The target is the large ribosomal subunit protein uL29 from Trichormus variabilis.

Target sequence: MPLPKISEARELSDERLVEEITAVKKQLFQLRLQKATRQLDKPHQFRHARHRLAQLLTVEGERKRAAATQSPQE

Starting nanobody, numbered sequentially along its chain: QVQLVESGGGLVQPGGRLRLSCAASGFTSRIIMAQWYRQSPGTERELVAAIITSDGSTDYGDSVKGRFTISRDNAKTTVYLEMNSLKPEDTATYYCSADDADGTYWGRGTQVTVSS

Co-folded model of the target and the binder:
Amino acid sequence: MPLPKISEARELSDERLVEEITAVKKQLFQLRLQKATRQLDKPHQFRHARHRLAQLLTVEGERKRAAATQSPQE
Amino acid sequence: QVQLVESGGGLVQPGGRLRLSCAASGFTSRIIMAQWYRQSPGTERELVAAIITSDGSTDYGDSVKGRFTISRDNAKTTVYLEMNSLKPEDTATYYCSADDADGTYWGRGTQVTVSS
């Protein structure tokens, strides 16, 4: 499974971005909990999820900064 | 160089409390998630608590819910584990762990012994 690309995160609407961040956070918790008995067949999923979350948070930060700079009145 | 250094372990009586600390240094990327694991001899390492640094959301292993609290101090990149109502079953080496986008990093561990 290839690592995710930030371009994929940039295609998301603001609403989808929030949903994806929440979903990937839950995925990370689930992958950590599975370690108790399970599933070394998921190491690529864990690395993918880490990268995905980092990218989603980067896009979120970019949009927040862009929104802040567009607010000032001329 | 990434380093995680745990402290605060020790010997306590059942019903006691301890606070573990994990000082993180050397990260060049944002820490995404941090966690505490524990391991007793002859067992597999188990997740105790985890926190996502962006919003402070947490999750816990079933055996510690309601007794342990994970938290962090963003200014110092320090992660804590507040342990209350300690039981002999909590006796283990506790490891701090943290993730950035590129990897998972581990501390050396600190011993917690709850003796009856």

Every structure and binding outcome here is a computational prediction, and none comes from an assay.

Problem: In the nanobody's CDR2, Ser54 hydrogen-bonds to target Lys25 and rests against target Leu57, while the backbone of Asp100 in CDR3 bonds to target Arg50. What do S54T and D100H do together?

Solution: Predicted binding is reduced, so the starting design remains the parent sequence. No reliable pose emerges, and neither mutation can be singled out.

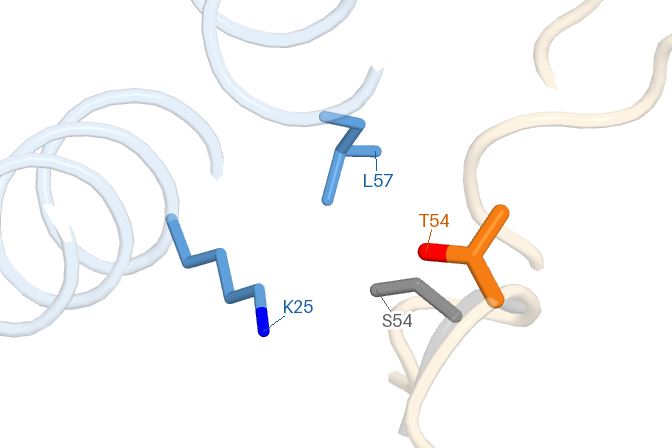
S54T beside target Lys25 and Leu57, with the old side chain gray, the new one orange and target residues blue. In every panel, a dashed line is a polar contact in that particular model; a bond that most other predictions lack is treated as absent in the text.

Problem: Binder Ile52, in CDR2, lies against target Lys25 and Phe29. How does I52K fare?

Solution: It is predicted to destabilize the complex and is dropped. The pose is uncertain, but a positive charge probably suits neither the aromatic ring nor the neighboring lysine.

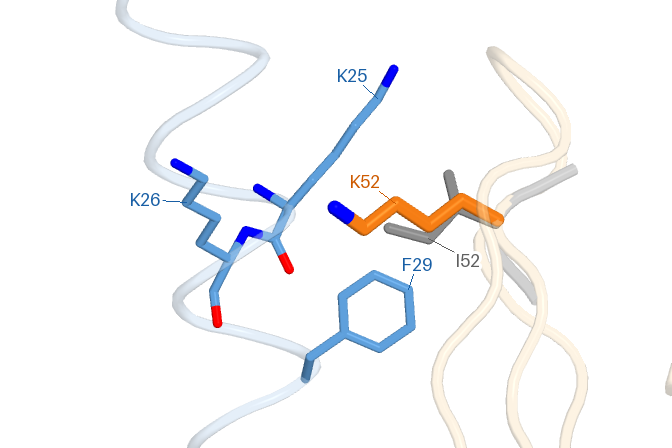
I52K overlaid on the parent pose, near target Lys25 and Phe29.

Problem: What if Ile52 faces the same two target residues with another hydrophobic side chain, through I52L?

Solution: Predicted binding is reduced, and the parent stays. With no dependable pose, one can only infer that shape matters here as well as hydrophobicity.

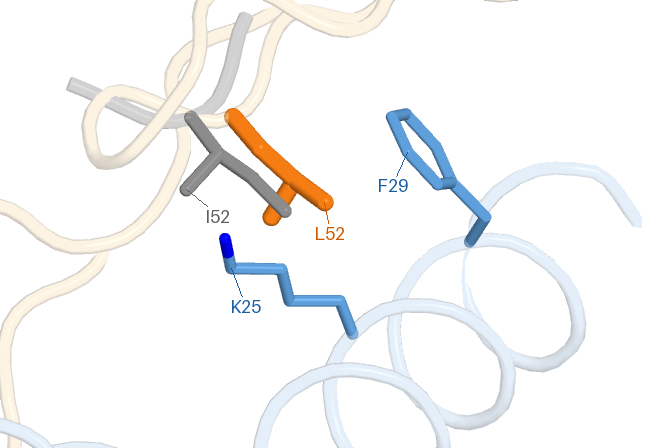
I52L with target Lys25 and Phe29.

Problem: Asp99 in CDR3 forms a salt bridge with target Arg32 and touches target Arg50. What follows from D99Y?

Solution: The mutation is predicted to destabilize the complex and is discarded. The binder finds no clear placement, plausibly because a bulky, neutral ring replaces a compact acid between two arginines.

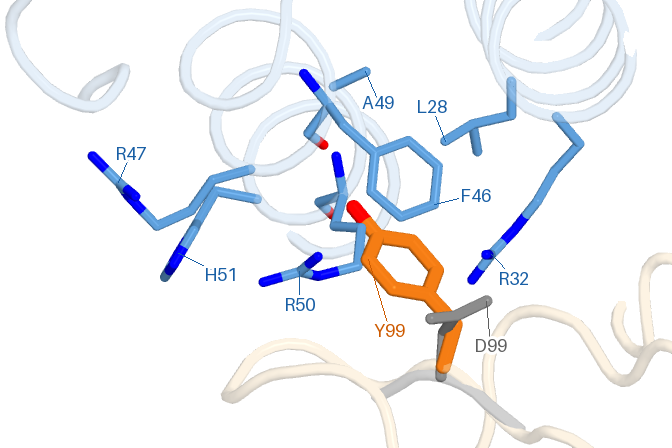
D99Y overlaid on the parent pose, near target Arg32, Phe46 and Arg50.

Problem: Ser57 in CDR2 only grazes target Lys25 and Phe29, and Gly103 in CDR3 hardly reaches target Arg50. What comes of S57E with G103Y?

Solution: Predicted binding is improved, and both mutations enter the parent sequence. Glu57 forms a salt bridge with Lys25 and leans on Phe29, while Tyr103 bonds to Arg50 through its backbone. Binder Asp99 adds a salt bridge to Arg50 and contact with target Phe46. Better charge pairing may explain the gain, though the two mutations cannot be separated.

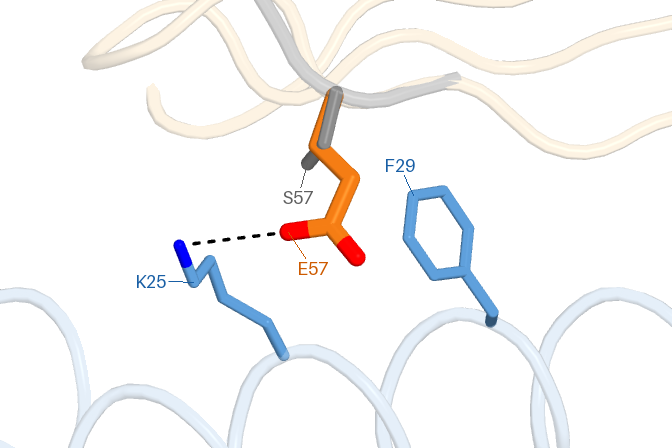
S57E with target Lys25 and Phe29.

Problem: Asp59 in CDR2 rests on target Phe29, and binder Asp99 now pairs with target Arg32 and Arg50 while touching Phe46. How do D59Y and D99E perform?

Solution: Predicted binding is reduced, so neither is kept. The binder adopts a different pose, with Tyr59 against target Phe29, Gln30 and Leu33 and hydrogen-bonded to Gln30. Glu99 pairs with target Lys25 and Arg32. These contacts apparently fail to compensate for the original arrangement.

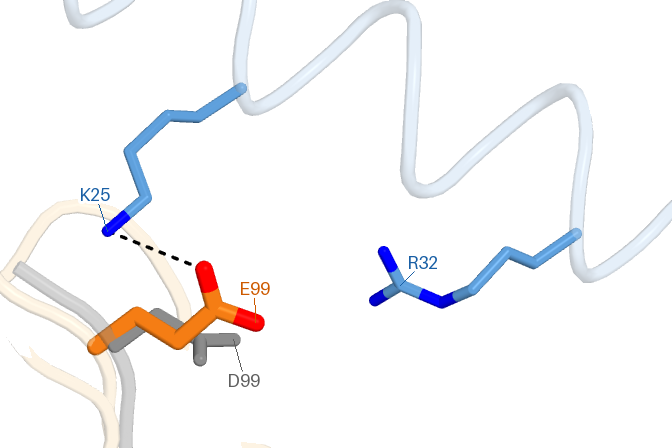
D99E near target Lys25 and Arg32, with the old binder overlaid on the new pose.

Problem: Arg30 in CDR1 touches target Leu57, and Ala50 in CDR2 sits against target Phe29. What is the effect of R30K with A50K?

Solution: The pair is predicted to destabilize the complex greatly and is rejected. No reliable pose remains. Lysine may crowd Phe29 where alanine fits, although R30K could also contribute.

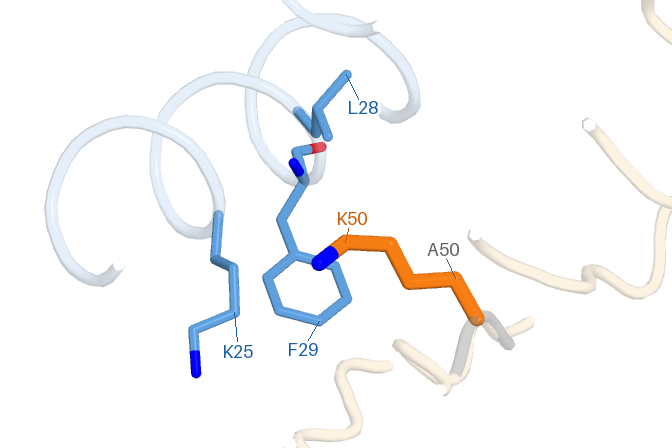
A50K overlaid on the parent pose, near target Lys25, Leu28 and Phe29.

Problem: Thr53 in CDR2 makes no consistent contact with the target. What happens with T53P?

Solution: It is predicted to stabilize the complex and joins the parent sequence. Pro53 also stays clear of the target. Binder Asp59 gains contact with target Leu33, while binder Thr104 loses its hydrogen bond to target Arg50. Proline may hold the loop in a favorable shape, something the contacts alone cannot show.

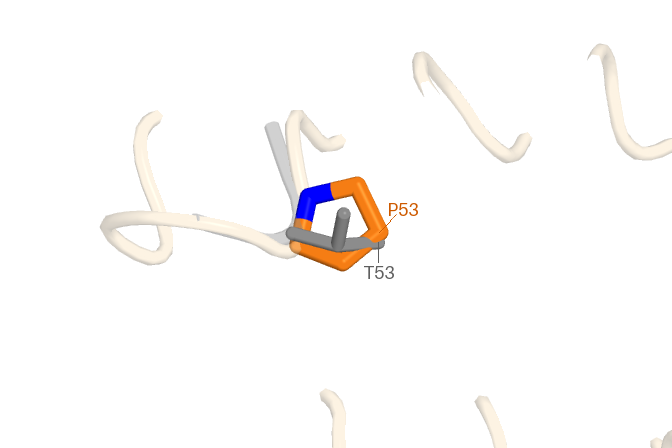
T53P, with no target residue close enough to draw.

Problem: In CDR3, Asp100 and Ala101 make backbone hydrogen bonds to target Arg50 and His51 respectively, and Ala101 also nestles against His51. What do D100W and A101E bring?

Solution: Predicted binding is sharply reduced, leaving the parent as it is. The pose becomes uncertain, perhaps because one or both larger side chains distort the loop.

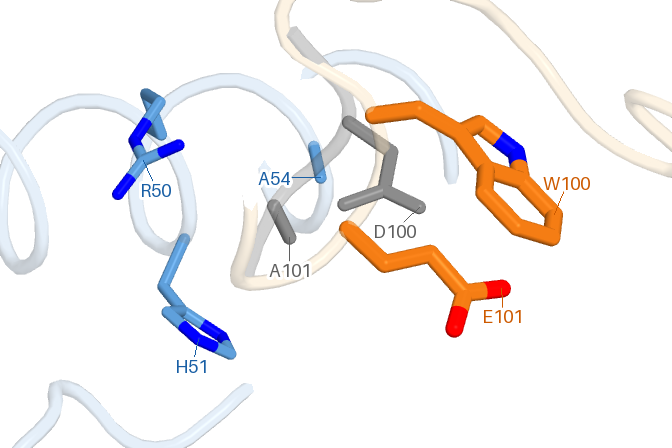
D100W and A101E overlaid on the parent pose, near target Arg50, His51 and Ala54.

Problem: What does D100N do alone, at the position whose backbone bonds to target Arg50?

Solution: Predicted binding is essentially unchanged, and the parent keeps Asp100. Asn100 only brushes Arg50, but the binder's Ala101 backbone and Thr104 pick up hydrogen bonds to it. The charge at position 100 seems dispensable.

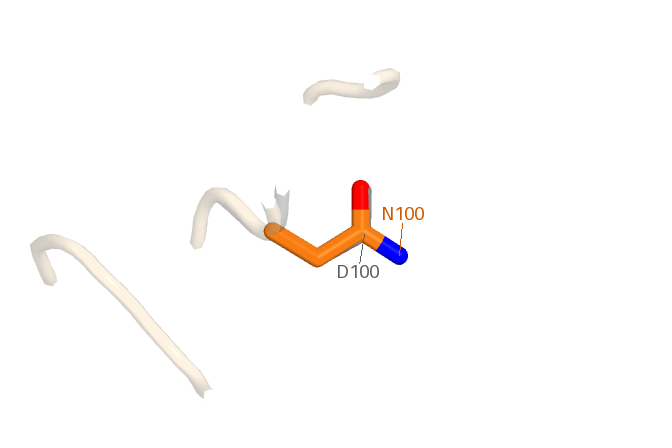
D100N, with no target residue within drawing range.

Problem: And if Asp100, with that backbone bond to target Arg50, undergoes D100Y?

Solution: This is predicted to destabilize the complex severely and is set aside. No trustworthy pose is found. Every ring tried here accompanies a loss, whereas asparagine is tolerated, suggesting that the loop needs a small polar residue.

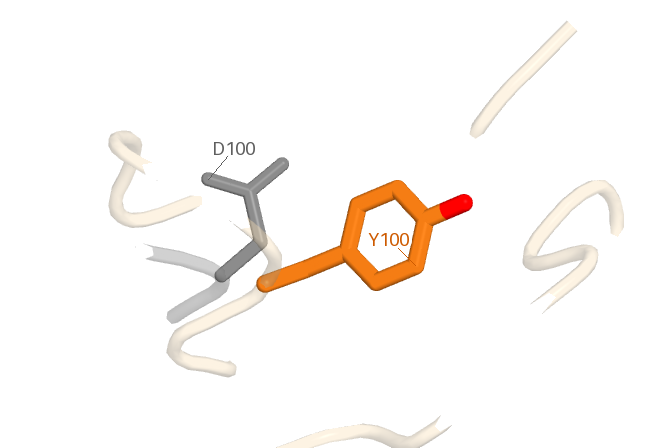
D100Y, shown without target residues because none lies close enough.

Problem: Binder Arg30 touches target Leu57, while binder Glu57 pairs with target Lys25 and contacts Phe29. How does the design respond to R30Y and E57R?

Solution: Predicted binding is reduced, and both are dropped. Tyr30 contacts target Leu57 and Thr58 and bonds to the Leu57 backbone. Binder Ile32 gains contact with target Leu53, and binder Ser54 bonds to Lys25. Arg57 keeps Phe29 but loses the salt bridge, a charge reversal that may outweigh those gains.

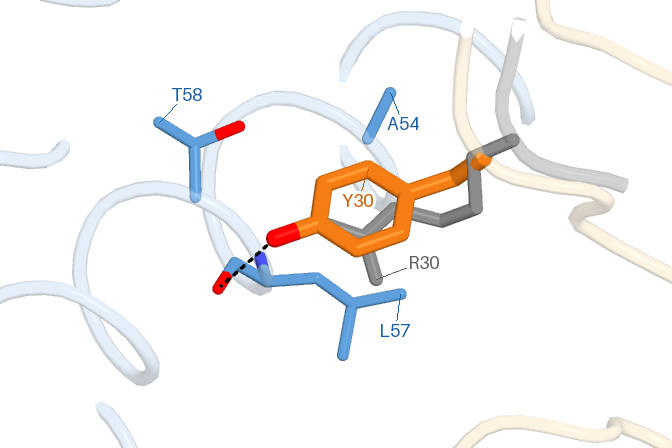
R30Y with target Ala54, Leu57 and Thr58.

Problem: Ile32 in CDR1 lies against target Arg50 and Ala54. Where does I32P lead?

Solution: Predicted binding is greatly reduced, so Ile32 stays. The binder has no convincing pose; proline probably removes hydrophobic packing and may bend the backbone unsuitably.

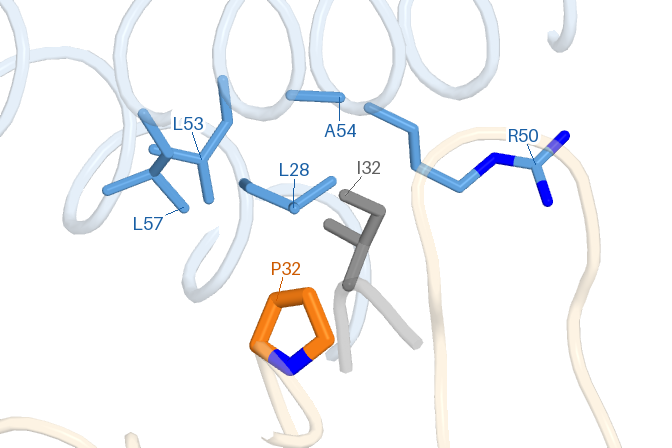
I32P among target Arg50, Leu53, Ala54 and Leu57.

Problem: Asp55 in CDR2 makes a salt bridge with target Lys25. What results from D55E?

Solution: The mutation is predicted to stabilize the complex and is carried forward. Glu55 itself makes little contact with Lys25, but binder Ser54 bonds to that lysine, Glu57 packs against it, and Ile52 reaches target Leu28. Binder Thr104 loses its bond to target Arg32. The benefit may come from the neighbors settling more closely.

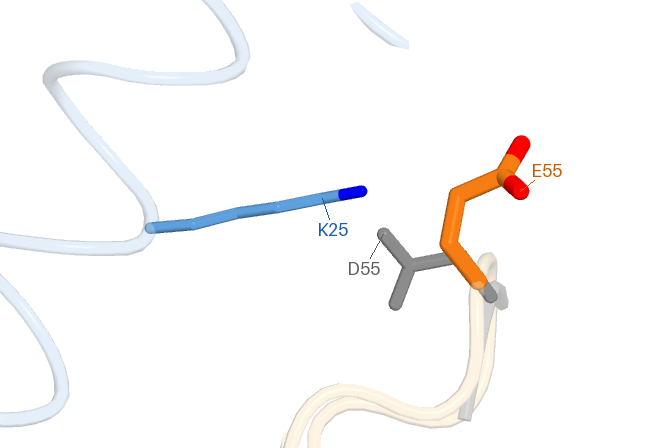
D55E beside target Lys25.

Problem: Binder Ile52 now touches target Lys25, Leu28 and Phe29. What does I52L do in this setting?

Solution: Predicted binding is reduced, and isoleucine is retained. Leu52 keeps Lys25 and Phe29 but misses Leu28, and binder Ala101 loses its backbone bond to target His51. Isoleucine's branching seems to fit this surface better.

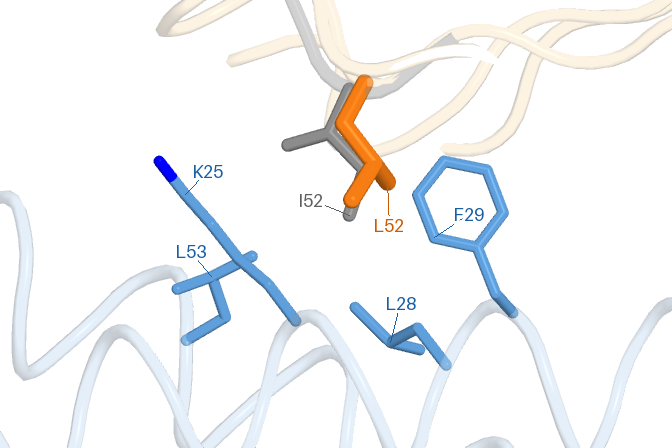
I52L with target Lys25, Leu28 and Phe29.

Problem: With binder Arg30 on target Leu57 and Ile52 on target Lys25, Leu28 and Phe29, what happens when R30G accompanies I52L?

Solution: The combination is predicted to destabilize the complex strongly and is discarded. Gly30 makes no steady contact, and Leu52 again misses Leu28. Binder Ile32 shifts from target Arg50 and Ala54 to Lys25 and Leu57. Binder Glu55 gains contact with Lys25 as Ser54 loses its bond there. The loss exceeds that of I52L alone, so Arg30 probably helps position CDR1.

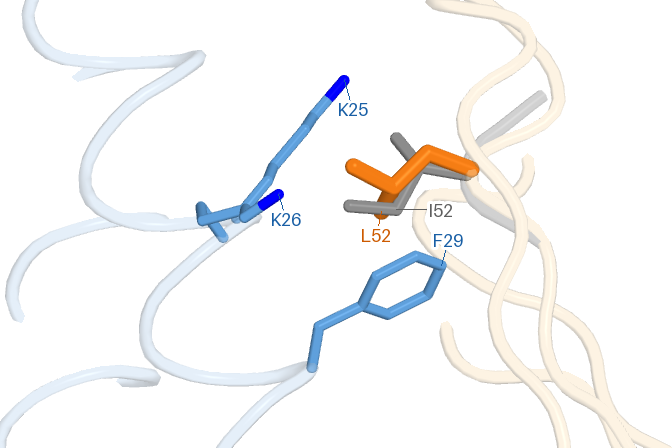
I52L near target Lys25 and Phe29, with the old binder overlaid on the new pose.

Problem: Binder Ser54 hydrogen-bonds to target Lys25 and touches target Leu57. What does S54H change?

Solution: Predicted binding is improved, and His54 is kept. It hydrogen-bonds to both target Lys25 and Glu60 and packs against Lys25 and Leu57. The ring's reach, and its ability to donate and accept hydrogen bonds, likely let it link the two charged residues.

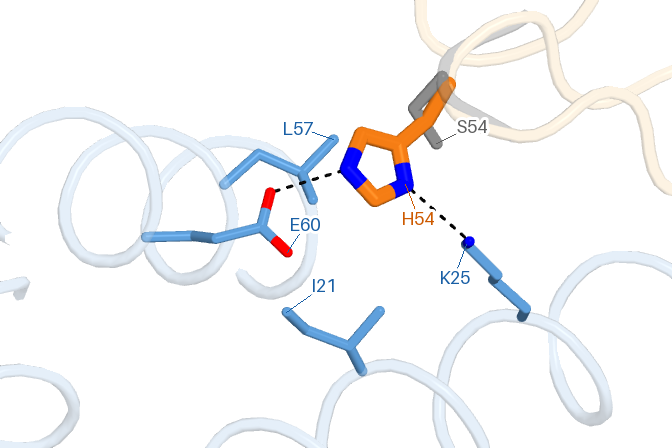
S54H among target Ile21, Lys25, Leu57 and Glu60.

The best design carries T53P, S54H, D55E, S57E and G103Y. Its modelled interface is confident, and its predicted binding is greatly improved over the start.

Final sequence: QVQLVESGGGLVQPGGRLRLSCAASGFTSRIIMAQWYRQSPGTERELVAAIIPHEGETDYGDSVKGRFTISRDNAKTTVYLEMNSLKPEDTATYYCSADDADYTYWGRGTQVTVSS

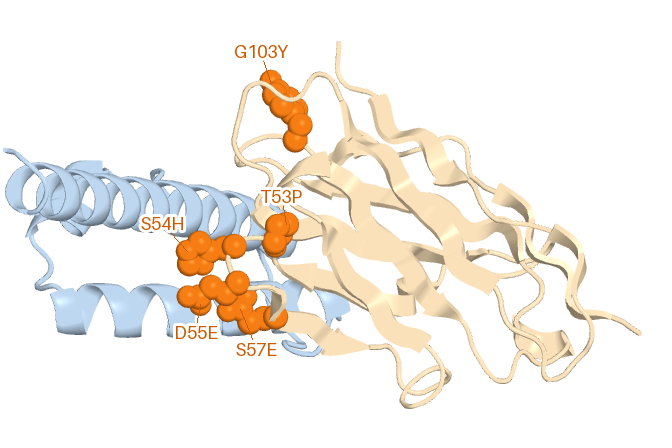
The final complex, with the target pale blue, the binder pale orange and the mutated side chains as orange spheres.

Against this helical target, the predictions favor acids facing the basic residues: binder Glu55 and Glu57 at target Lys25, and Asp99 at target Arg32 and Arg50. They favor histidine at binder position 54, between target Lys25 and Glu60, and proline just before it.

The predicted hydrophobic contacts center on target Leu28, Phe29 and Leu33, covered by binder Met33, Leu47, Ala50 and Ile52, with Asp59 alongside. Binder Ile32 and Arg30 extend the interface to target Ala54 and Leu57. CDR3 holds target Arg50 and His51 largely through backbone bonds, including that of Tyr103, and does best with a small polar residue at 100.

In the binder, the predictions argue against lysine or leucine at 52, proline at 32, and tyrosine at 99 or 100. Less certainly, since these come only in pairs, they disfavor glycine at 30, lysine at 50 and arginine at 57.